# Design review: a minibinder for a PAP/fibrillin family protein

The target is a PAP/fibrillin family protein from Cyanophyceae.

Target sequence: MREKARLLEAIAGQNRGLLSGEGDRAAIGEAIIRLEAENPTQRPTQRDDLLDGNWRLLYTTSQDLLNLGQFPLWTLGQIYQCVRTQTGRLYNVAEVSGLPYLEGVLSVRAKISPLSDERVSVKFDRRILALQRAIDYRNPEDFANKLEQENIGPAIDIPVDDNQLNWLDTTYLDEDLRIGRGSRGSIFVLTKN

Starting binder sequence: MFSPIELFIELLIKVYEKNPDFREEIKKSIRISLKELESQSGNEPASELYKKLKKLYKEFKKQ

Modelled complex:
Amino acid sequence: MREKARLLEAIAGQNRGLLSGEGDRAAIGEAIIRLEAENPTQRPTQRDDLLDGNWRLLYTTSQDLLNLGQFPLWTLGQIYQCVRTQTGRLYNVAEVSGLPYLEGVLSVRAKISPLSDERVSVKFDRRILALQRAIDYRNPEDFANKLEQENIGPAIDIPVDDNQLNWLDTTYLDEDLRIGRGSRGSIFVLTKN
Amino acid sequence: MFSPIELFIELLIKVYEKNPDFREEIKKSIRISLKELESQSGNEPASELYKKLKKLYKEFKKQ
């Protein structure tokens, strides 16, 4: 518990990593390693009860994810990851604002499949772009439900042919915090909402 | 069509066509966006967005 609080304190004020300098990233990396050594969940891919749900991004080293707000006139809001173990789906959901009446949501859907006790394969298959008002966006959980029901309304919905091997290791998992390490070296720290 | 700007323009067209009650708000937001983008004329992505939004605005006003 002490290492968990230290990590959360270290990432506070870093705006998911957007405000992190080189020293901050090194200190956060060390705090992550210490917390991972205290992981209470040995086989996280077998813990659907812990994995399932809506996760909010607290910190990442992924420049691809942090750069989602690099569209003119848009400001990146919250980023969520909705995990649906029953269907083997994962929804990355990013909220964007800045244009009046044109608040947006960007999403990428993936199929996930366990490869080991801590690793899942990740295959992205859909990219969605929508205006929040046009689809009656409420929250990321409701949005993921609409996508699963094929009932999202007017949106750009493009198939993705992801031919690269991607995976995500869950290196820490408890009731409200998850740490992931991606196949490209990115780190993700998420809290369950 | 794969550029982020082209996707955004297509989204606006789709929403405009499917949501008659939202059309005036879309046009208003485009006007505000065009004005703000004019201040960014040295930025290539902003210039491309301005050009496409201006063309789209003209099309929406014909309706």
């Amino acid at each position: 518990m002490r290492e968990k609080a230290r990590l959360l304190e270290a990432i506070a004020g870093q705006n998911r990593g957007l405000l992190s300098g080189e020293g901050d990233r090194a200190a956060i990396g060390e705090a992550i390693i210490r917390l991972e050594a205290e992981n209470p969940t040995q086989r996280p891919t077998q813990r659907d009860d812990l994995l399932d749900g809506n996760w909010r991004l607290l910190y990442t080293t992924s420049q691809d994810l942090l750069n989602l707000g690099q569209f003119p006139l848009w400001t990146l809001g919250q980023i969520y990851q909705c995990v649906r173990t029953q269907t083997g789906r994962l929804y990355n959901v990013a909220e964007v604002s800045g244009l009046p009446y044109l608040e947006g949501v960007l999403s990428v859907r993936a199929k996930i499949s366990p490869l080991s006790d801590e690793r899942v394969s990740v295959k992205f298959d859909r990219r969605i772009l929508a205006l929040q008002r046009a689809i009656d966006y409420r929250n990321p959980e409701d949005f993921a439900n609409k996508l699963e029901q094929e009932n999202i309304g007017p949106a750009i919905d493009i198939p993705v042919d992801d031919n690269q091997l991607n995976w995500l290791d869950t290196t820490y998992l408890d009731e409200d915090l998850r740490i992931g390490r991606g196949s490209r070296g990115s780190i993700f720290v998420l809290t369950k909402n | 069509m794969f550029s982020p700007i082209e996707l955004f323009i297509e989204l606006l067209i789709k929403v405009y066509e499917k949501n008659p009650d939202f059309r005036e708000e879309i046009k208003k937001s485009i006007r505000i966006s065009l004005k703000e983008l004019e201040s960014q004329s040295g930025n290539e992505p902003a210039s491309e967005l301005y050009k496409k939004l201006k063309k789209l605005y003209k099309e929406f006003k014909k309706q």

All structures and binding outcomes here are computed predictions, with no experiments behind them.

## Round 1: L7->M and L11->V

In the binder's first helix, L7 rests on target I158, and L11 lies against target L129, A130, L131, A155 and I156. The double mutation is a probable improvement on the starting design and becomes the template.

M7 keeps target I158 and adds R127, L129 and I156, while V11 gives up only target A155. Flexible methionine may spread better across these largely hydrophobic strands, with valine big enough for the neighboring site, but neither mutation can be credited alone.

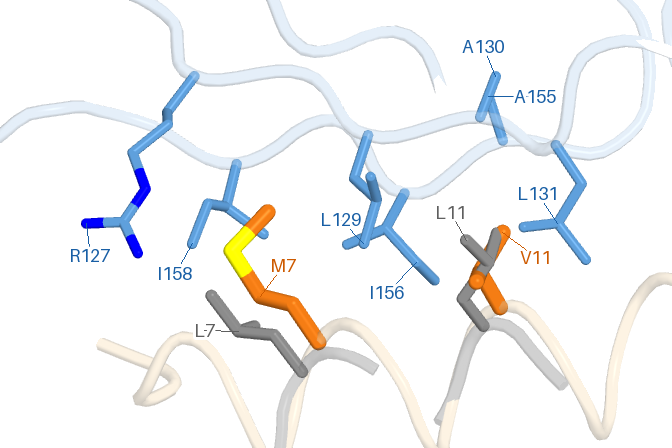
L7->M and L11->V near target R127, L129, L131, I156 and I158, with old side chains in gray, new ones in orange and target residues in blue. Here and below, any dashes link polar atoms that lie close in one sampled model; the description keeps to bonds found in a majority of the models.

## Round 2: F8->W and E36->N

Binder F8 sits against the target loop residues F71, L73 and W74, and E36, in the second helix, grazes target L99. The variant is predicted to behave as a severely compromised binder, so the template stays.

W8 keeps target W74 but trades F71 and L73 for G98, L129 and L131, and N36 only brushes target L73. Among other shifts, binder L49 loses target F71. The larger indole may fit poorly where phenylalanine holds this loop, although N36 could share the blame.

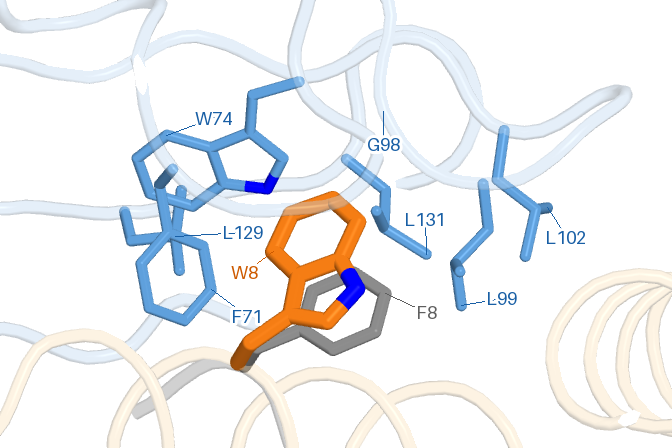
F8->W among target F71, W74, G98, L129 and L131.

## Round 3: M7->Y and E36->W

Binder M7 spans target R127, L129, I156 and I158, while binder E36 just reaches target L99. With both mutations in place, the binder is expected to hold the target far more loosely, and neither is kept.

The variant cannot be placed reliably on the target, so there are no contacts to explain the loss. Either rigid aromatic side chain might be too bulky for a site that accepts a flexible one.

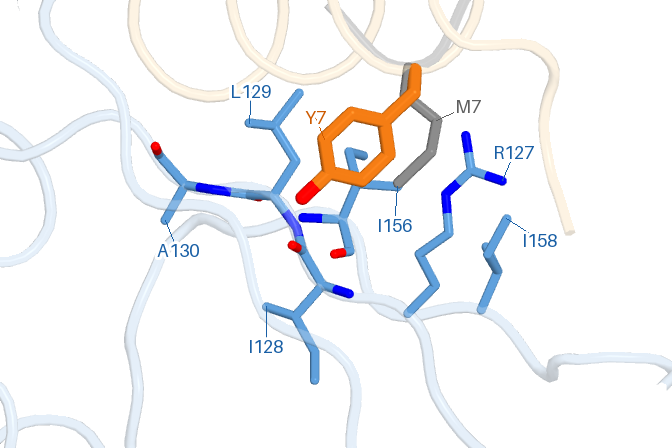
M7->Y, laid onto the template's pose, beside target R127, L129, I156 and I158.

## Round 4: V11->W and I32->V

Binder V11 meets target L129, A130, L131 and I156, and I32, in the second helix, leans on target L99. The pair is predicted to be strongly affinity-reducing and is dropped.

W11 reaches target L102, G104 and L106 and hydrogen-bonds to the backbone of target A130. However, the binder shifts, its M7 loses target R127, L129 and I158, and V32 merely skims target P100. The likeliest reading is that tryptophan makes room for itself by displacing the helix, at a cost its new contacts cannot repay.

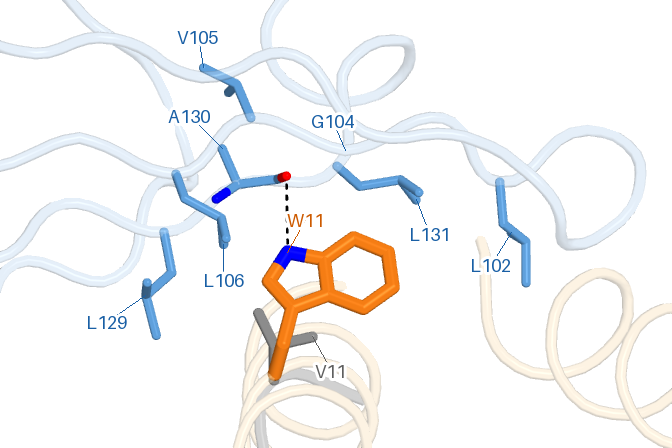
V11->W, with the old binder laid onto the new pose, near target L102, G104, L106, L129, A130 and L131.

## Round 5: I5->L and F8->I

Binder I5 and F8 both touch target F71, and F8 also meets target L73 and W74. The modelled interaction loses a great deal of strength against the template, which stands.

L5 has no stable partner, I8 retains only target F71, and binder L49 loses its hold on F71. Isoleucine probably lacks the reach and flat face needed to engage the loop's aromatic rings together, though the loss at position 5 may matter too.

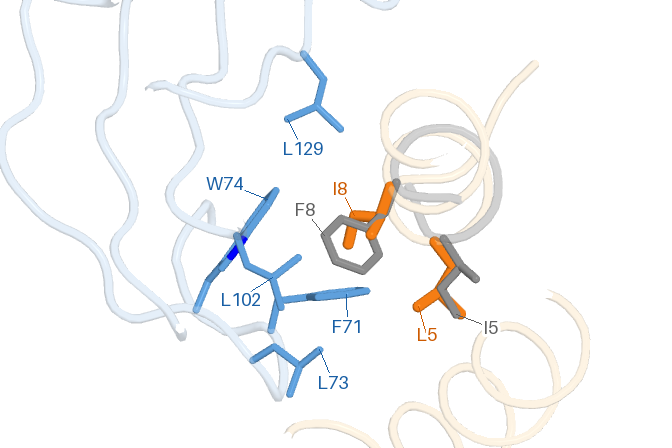
I5->L and F8->I beside target F71, L73 and W74.

## Round 6: K14->L and E25->Q

In the first helix, K14 lies on target P154 and hydrogen-bonds to the backbone of target A155. In the second, E25 rests on target Y101. The mutations are a probable wash and are not carried forward.

L14 contacts target P154 and A155 without the hydrogen bond, and Q25 stays on target Y101. Neither that bond nor the charge at binder position 25 appears essential, perhaps because nonpolar contact serves as well.

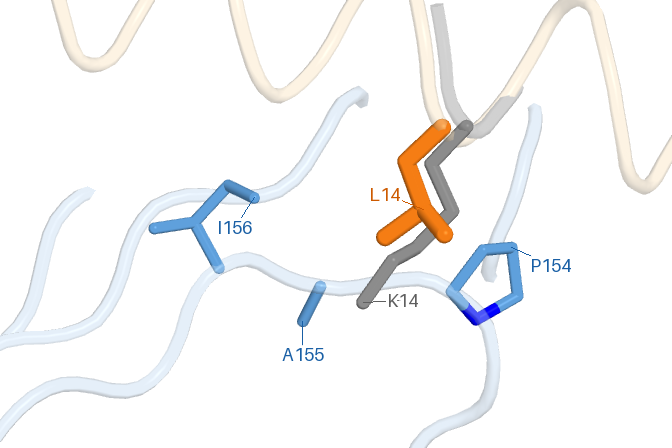
K14->L next to target P154, A155 and I156.

## Round 7: S29->L and L37->W

In the second helix, S29 hydrogen-bonds to the backbone of target P100 and touches target L102, while L37 sits on target L73. In the prediction, the variant behaves as a badly compromised binder, and it is set aside.

No dependable binding arrangement emerges, leaving the cause open. Leucine cannot make serine's side-chain hydrogen bond and needs more room near the target backbone, while W37 could crowd target L73.

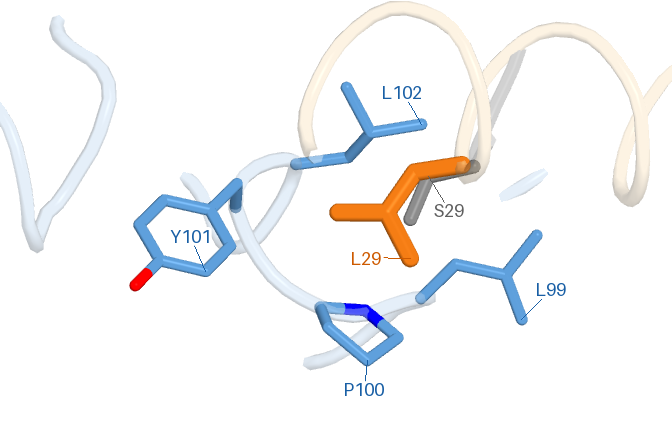
S29->L, laid onto the template's pose, beside target L99, P100, Y101 and L102.

## Round 8: L12->W and V15->S

In the first helix, L12 lightly touches target L102 and L131, and V15 nestles against target L131, A134 and P154. Once mutated, the binder is predicted to bind much more loosely, so the template is unchanged.

The modelled complex is too uncertain to read contacts from. Tryptophan may overfill position 12, and serine may leave a hydrophobic target patch poorly covered, but the two effects cannot be separated.

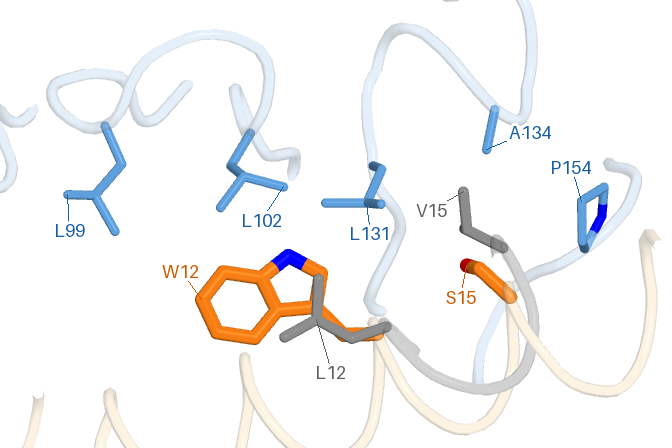
L12->W and V15->S near target L102, L131, A134 and P154.

## Round 9: N19->K and E36->L

N19, in the loop after the binder's first helix, has only glancing contact with target A134 and P154, as binder E36 does with target L99. The pair is predicted to be affinity-enhancing and joins M7 and V11 in the new template.

K19 settles against target A134 and P154, and L36 against target L73, although binder S33 and L49 lose contact with L73. Lysine's long aliphatic stem and leucine's nonpolar side chain plausibly turn marginal contacts into useful ones. Either or both could supply the gain.

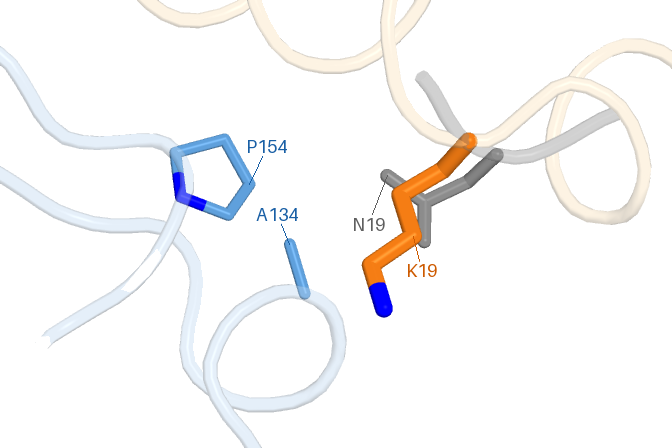
N19->K beside target A134 and P154.

## Round 10: P4->L and L49->Y

P4, early in the binder's first helix, touches target F71, and L49, in the third, touches target F71 and P72. The predicted result is a wash, and the template stays.

L4 adds target W74 and L106, Y49 keeps the same partners, and binder F8 and V11 pick up target L129 and A155, respectively. The contacts do not explain why this wider coverage brings no benefit.

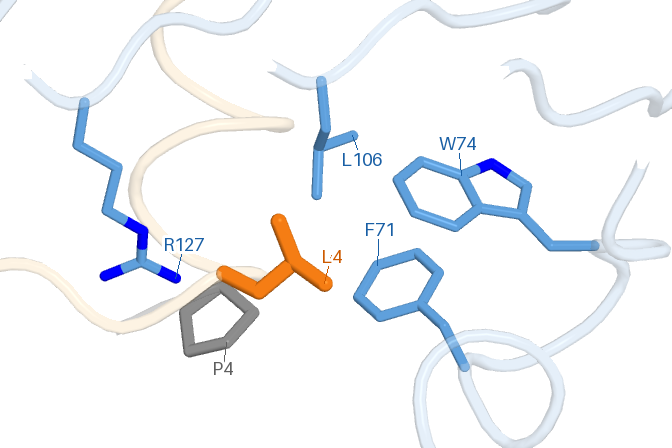
P4->L near target F71, W74 and L106.

## Round 11: M7->I and F8->W

Binder M7 lies across target R127, L129, I156 and I158, and in this template F8 meets target F71 and W74. The variant is modelled as a compromised binder and is not kept.

I7 loses target R127 and I158, while W8 keeps its partners and adds target L102, L129 and L131. Isoleucine's shorter reach is a plausible cause. Yet W8 also features in the loss in round 2, so its bulk remains suspect even with target F71 retained.

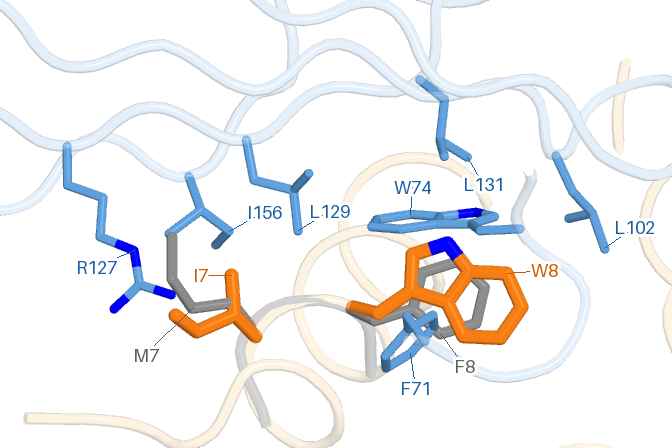
M7->I and F8->W among target F71, W74, R127, L129, L131 and I156.

## Round 12: E10->A and R23->K

E10, in the first helix, touches target I156, whereas R23, in the second, has no lasting contact with the target. With these mutations, the binder is expected to bind as before, and the template is retained.

A10 still meets target I156, K23 stays out of the interface, and binder S33 gains target L73. The contact at position 10 seems to need only the base of the side chain.

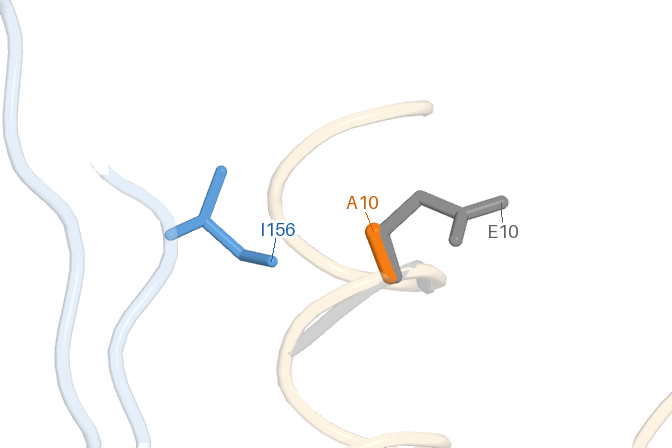
E10->A next to target I156.

## Round 13: V15->M and E25->D

Binder V15 contacts target L131, A134 and P154, and binder E25 lies along target Y101. The computed effect is affinity-reducing, so both mutations are discarded.

M15 exchanges target P154 for Y101, to which D25 now hydrogen-bonds. Binder K14 loses its bond to target A155, and binder F22 leaves target A134. Since round 6 tolerates losing the K14 bond, a broader disturbance by the longer methionine seems more likely, though D25 may contribute.

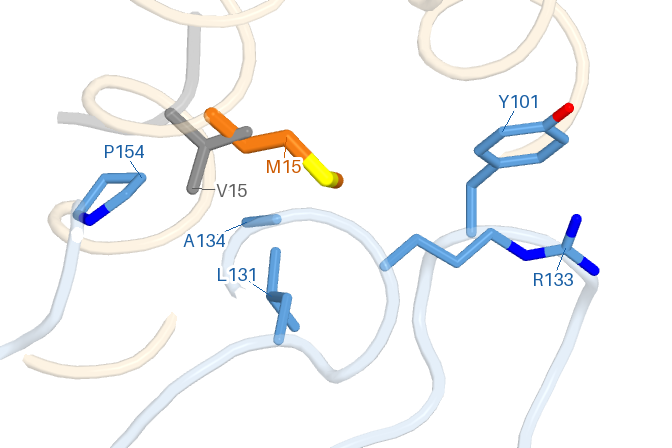
V15->M among target Y101, L131, A134 and P154.

## Round 14: K18->E and S33->A

K18, in the first helix, skims target P154, and S33, in the second, is in faint contact with target L73, L99 and L102. The predicted interaction keeps about the strength of the template, which remains in place.

Both new residues stay marginal. Binder L36 gains target L99 and binder P45 gains target P72, while binder K19 loses target A134. The tolerated charge reversal suggests that position 18 has no important electrostatic partner.

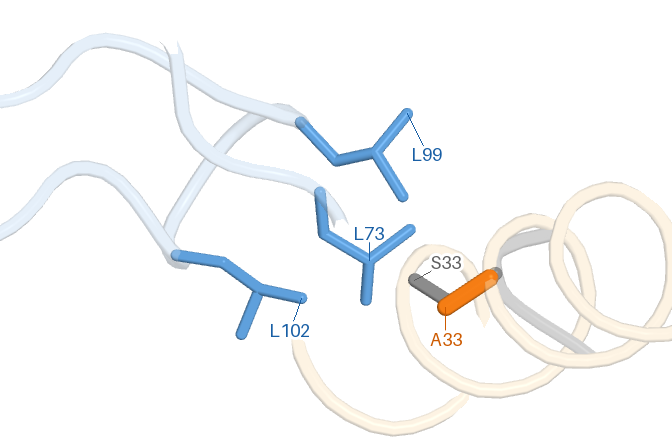
S33->A near target L73, L99 and L102.

## Round 15: E25->G and P45->A

Binder E25 rests on target Y101, and P45, in the third helix, grazes target P72. This pair is a probable wash and is not adopted.

G25 only brushes target P100 and Y101, and A45 makes no consistent contact. Binder F8 gains target L102, and binder L49 gains target L73. Either the removed side chains contribute little or these gains offset them.

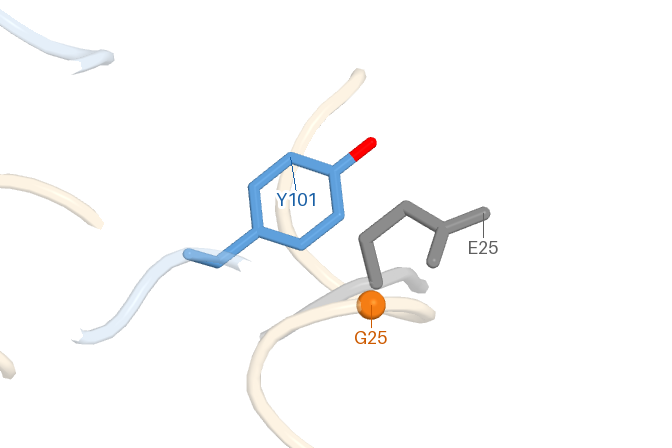
E25->G beside target Y101.

## Round 16: I26->L and S47->R

I26, in the second helix, just reaches target Y101, while S47, in the third, has no regular target partner. The variant is predicted to behave much like the template and does not replace it.

L26 lightly touches target Y101, L102 and L131, and R47 finds no stable contact. Both are probably too peripheral for these mutations to matter.

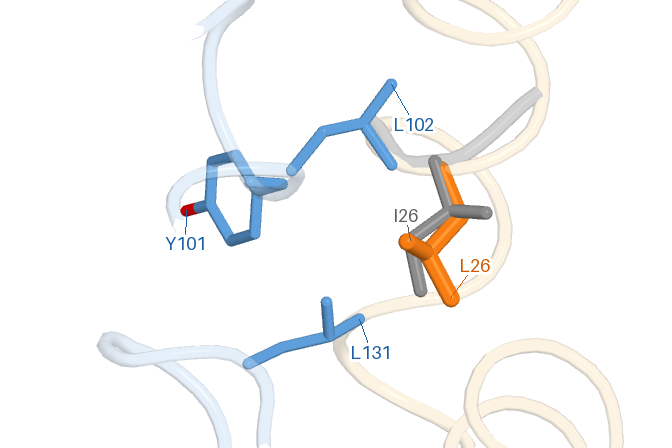
I26->L near target Y101, L102 and L131.

## The design with L7->M, L11->V, N19->K and E36->L

The best design overall is the template from round 9. It is predicted to bind better than the starting design, and its interface is modelled with confidence.

Final sequence: MFSPIEMFIEVLIKVYEKKPDFREEIKKSIRISLKLLESQSGNEPASELYKKLKKLYKEFKKQ

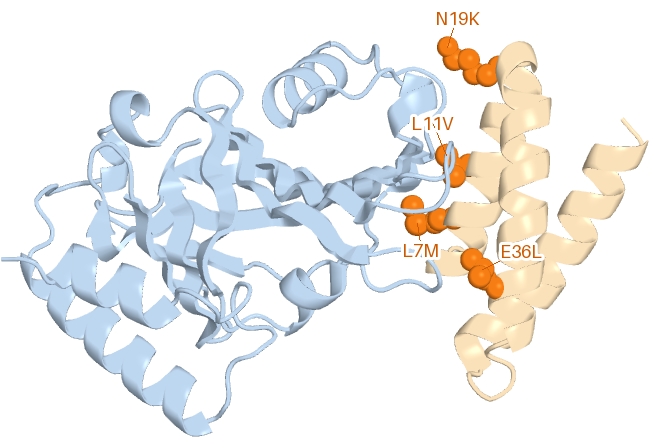
The whole final complex, with the target in pale blue, the binder in pale orange and the side chains from L7->M, L11->V, N19->K and E36->L as orange spheres.

## What this target wants from a binder

The predictions favor a mostly hydrophobic face with closely fitted side chains, though every mutation comes paired, so single-position preferences are inferences. The binder's first helix carries the core. It favors flexible methionine at 7 across target R127, L129, I156 and I158, phenylalanine at 8 against target F71 and W74, and compact valines at 11 and 15 around target L131.

Around that core, the favored design has a long side chain at 19 reaching target A134 and P154, phenylalanine at 22 by target Y101, and a small hydrogen-bond donor at 29 for the backbone of target P100. Aliphatic residues at 32, 36 and 37 cover target L99 and L73. Binder positions 4, 10, 14, 18, 23, 26, 33, 45, 47 and 49 accept the substitutions tried without predicted gain, and 25 accepts glutamine or glycine.

The main thing to avoid is added bulk at fitted sites: every variant with tryptophan at 8, 11, 12, 36 or 37, or tyrosine at 7, is predicted to bind worse. So are those with isoleucine at 7 or 8, serine or methionine at 15, or leucine at 29. Extra contacts alone are a poor guide, and the predictions favor preserving the hold on the target's strands and its F71 loop together.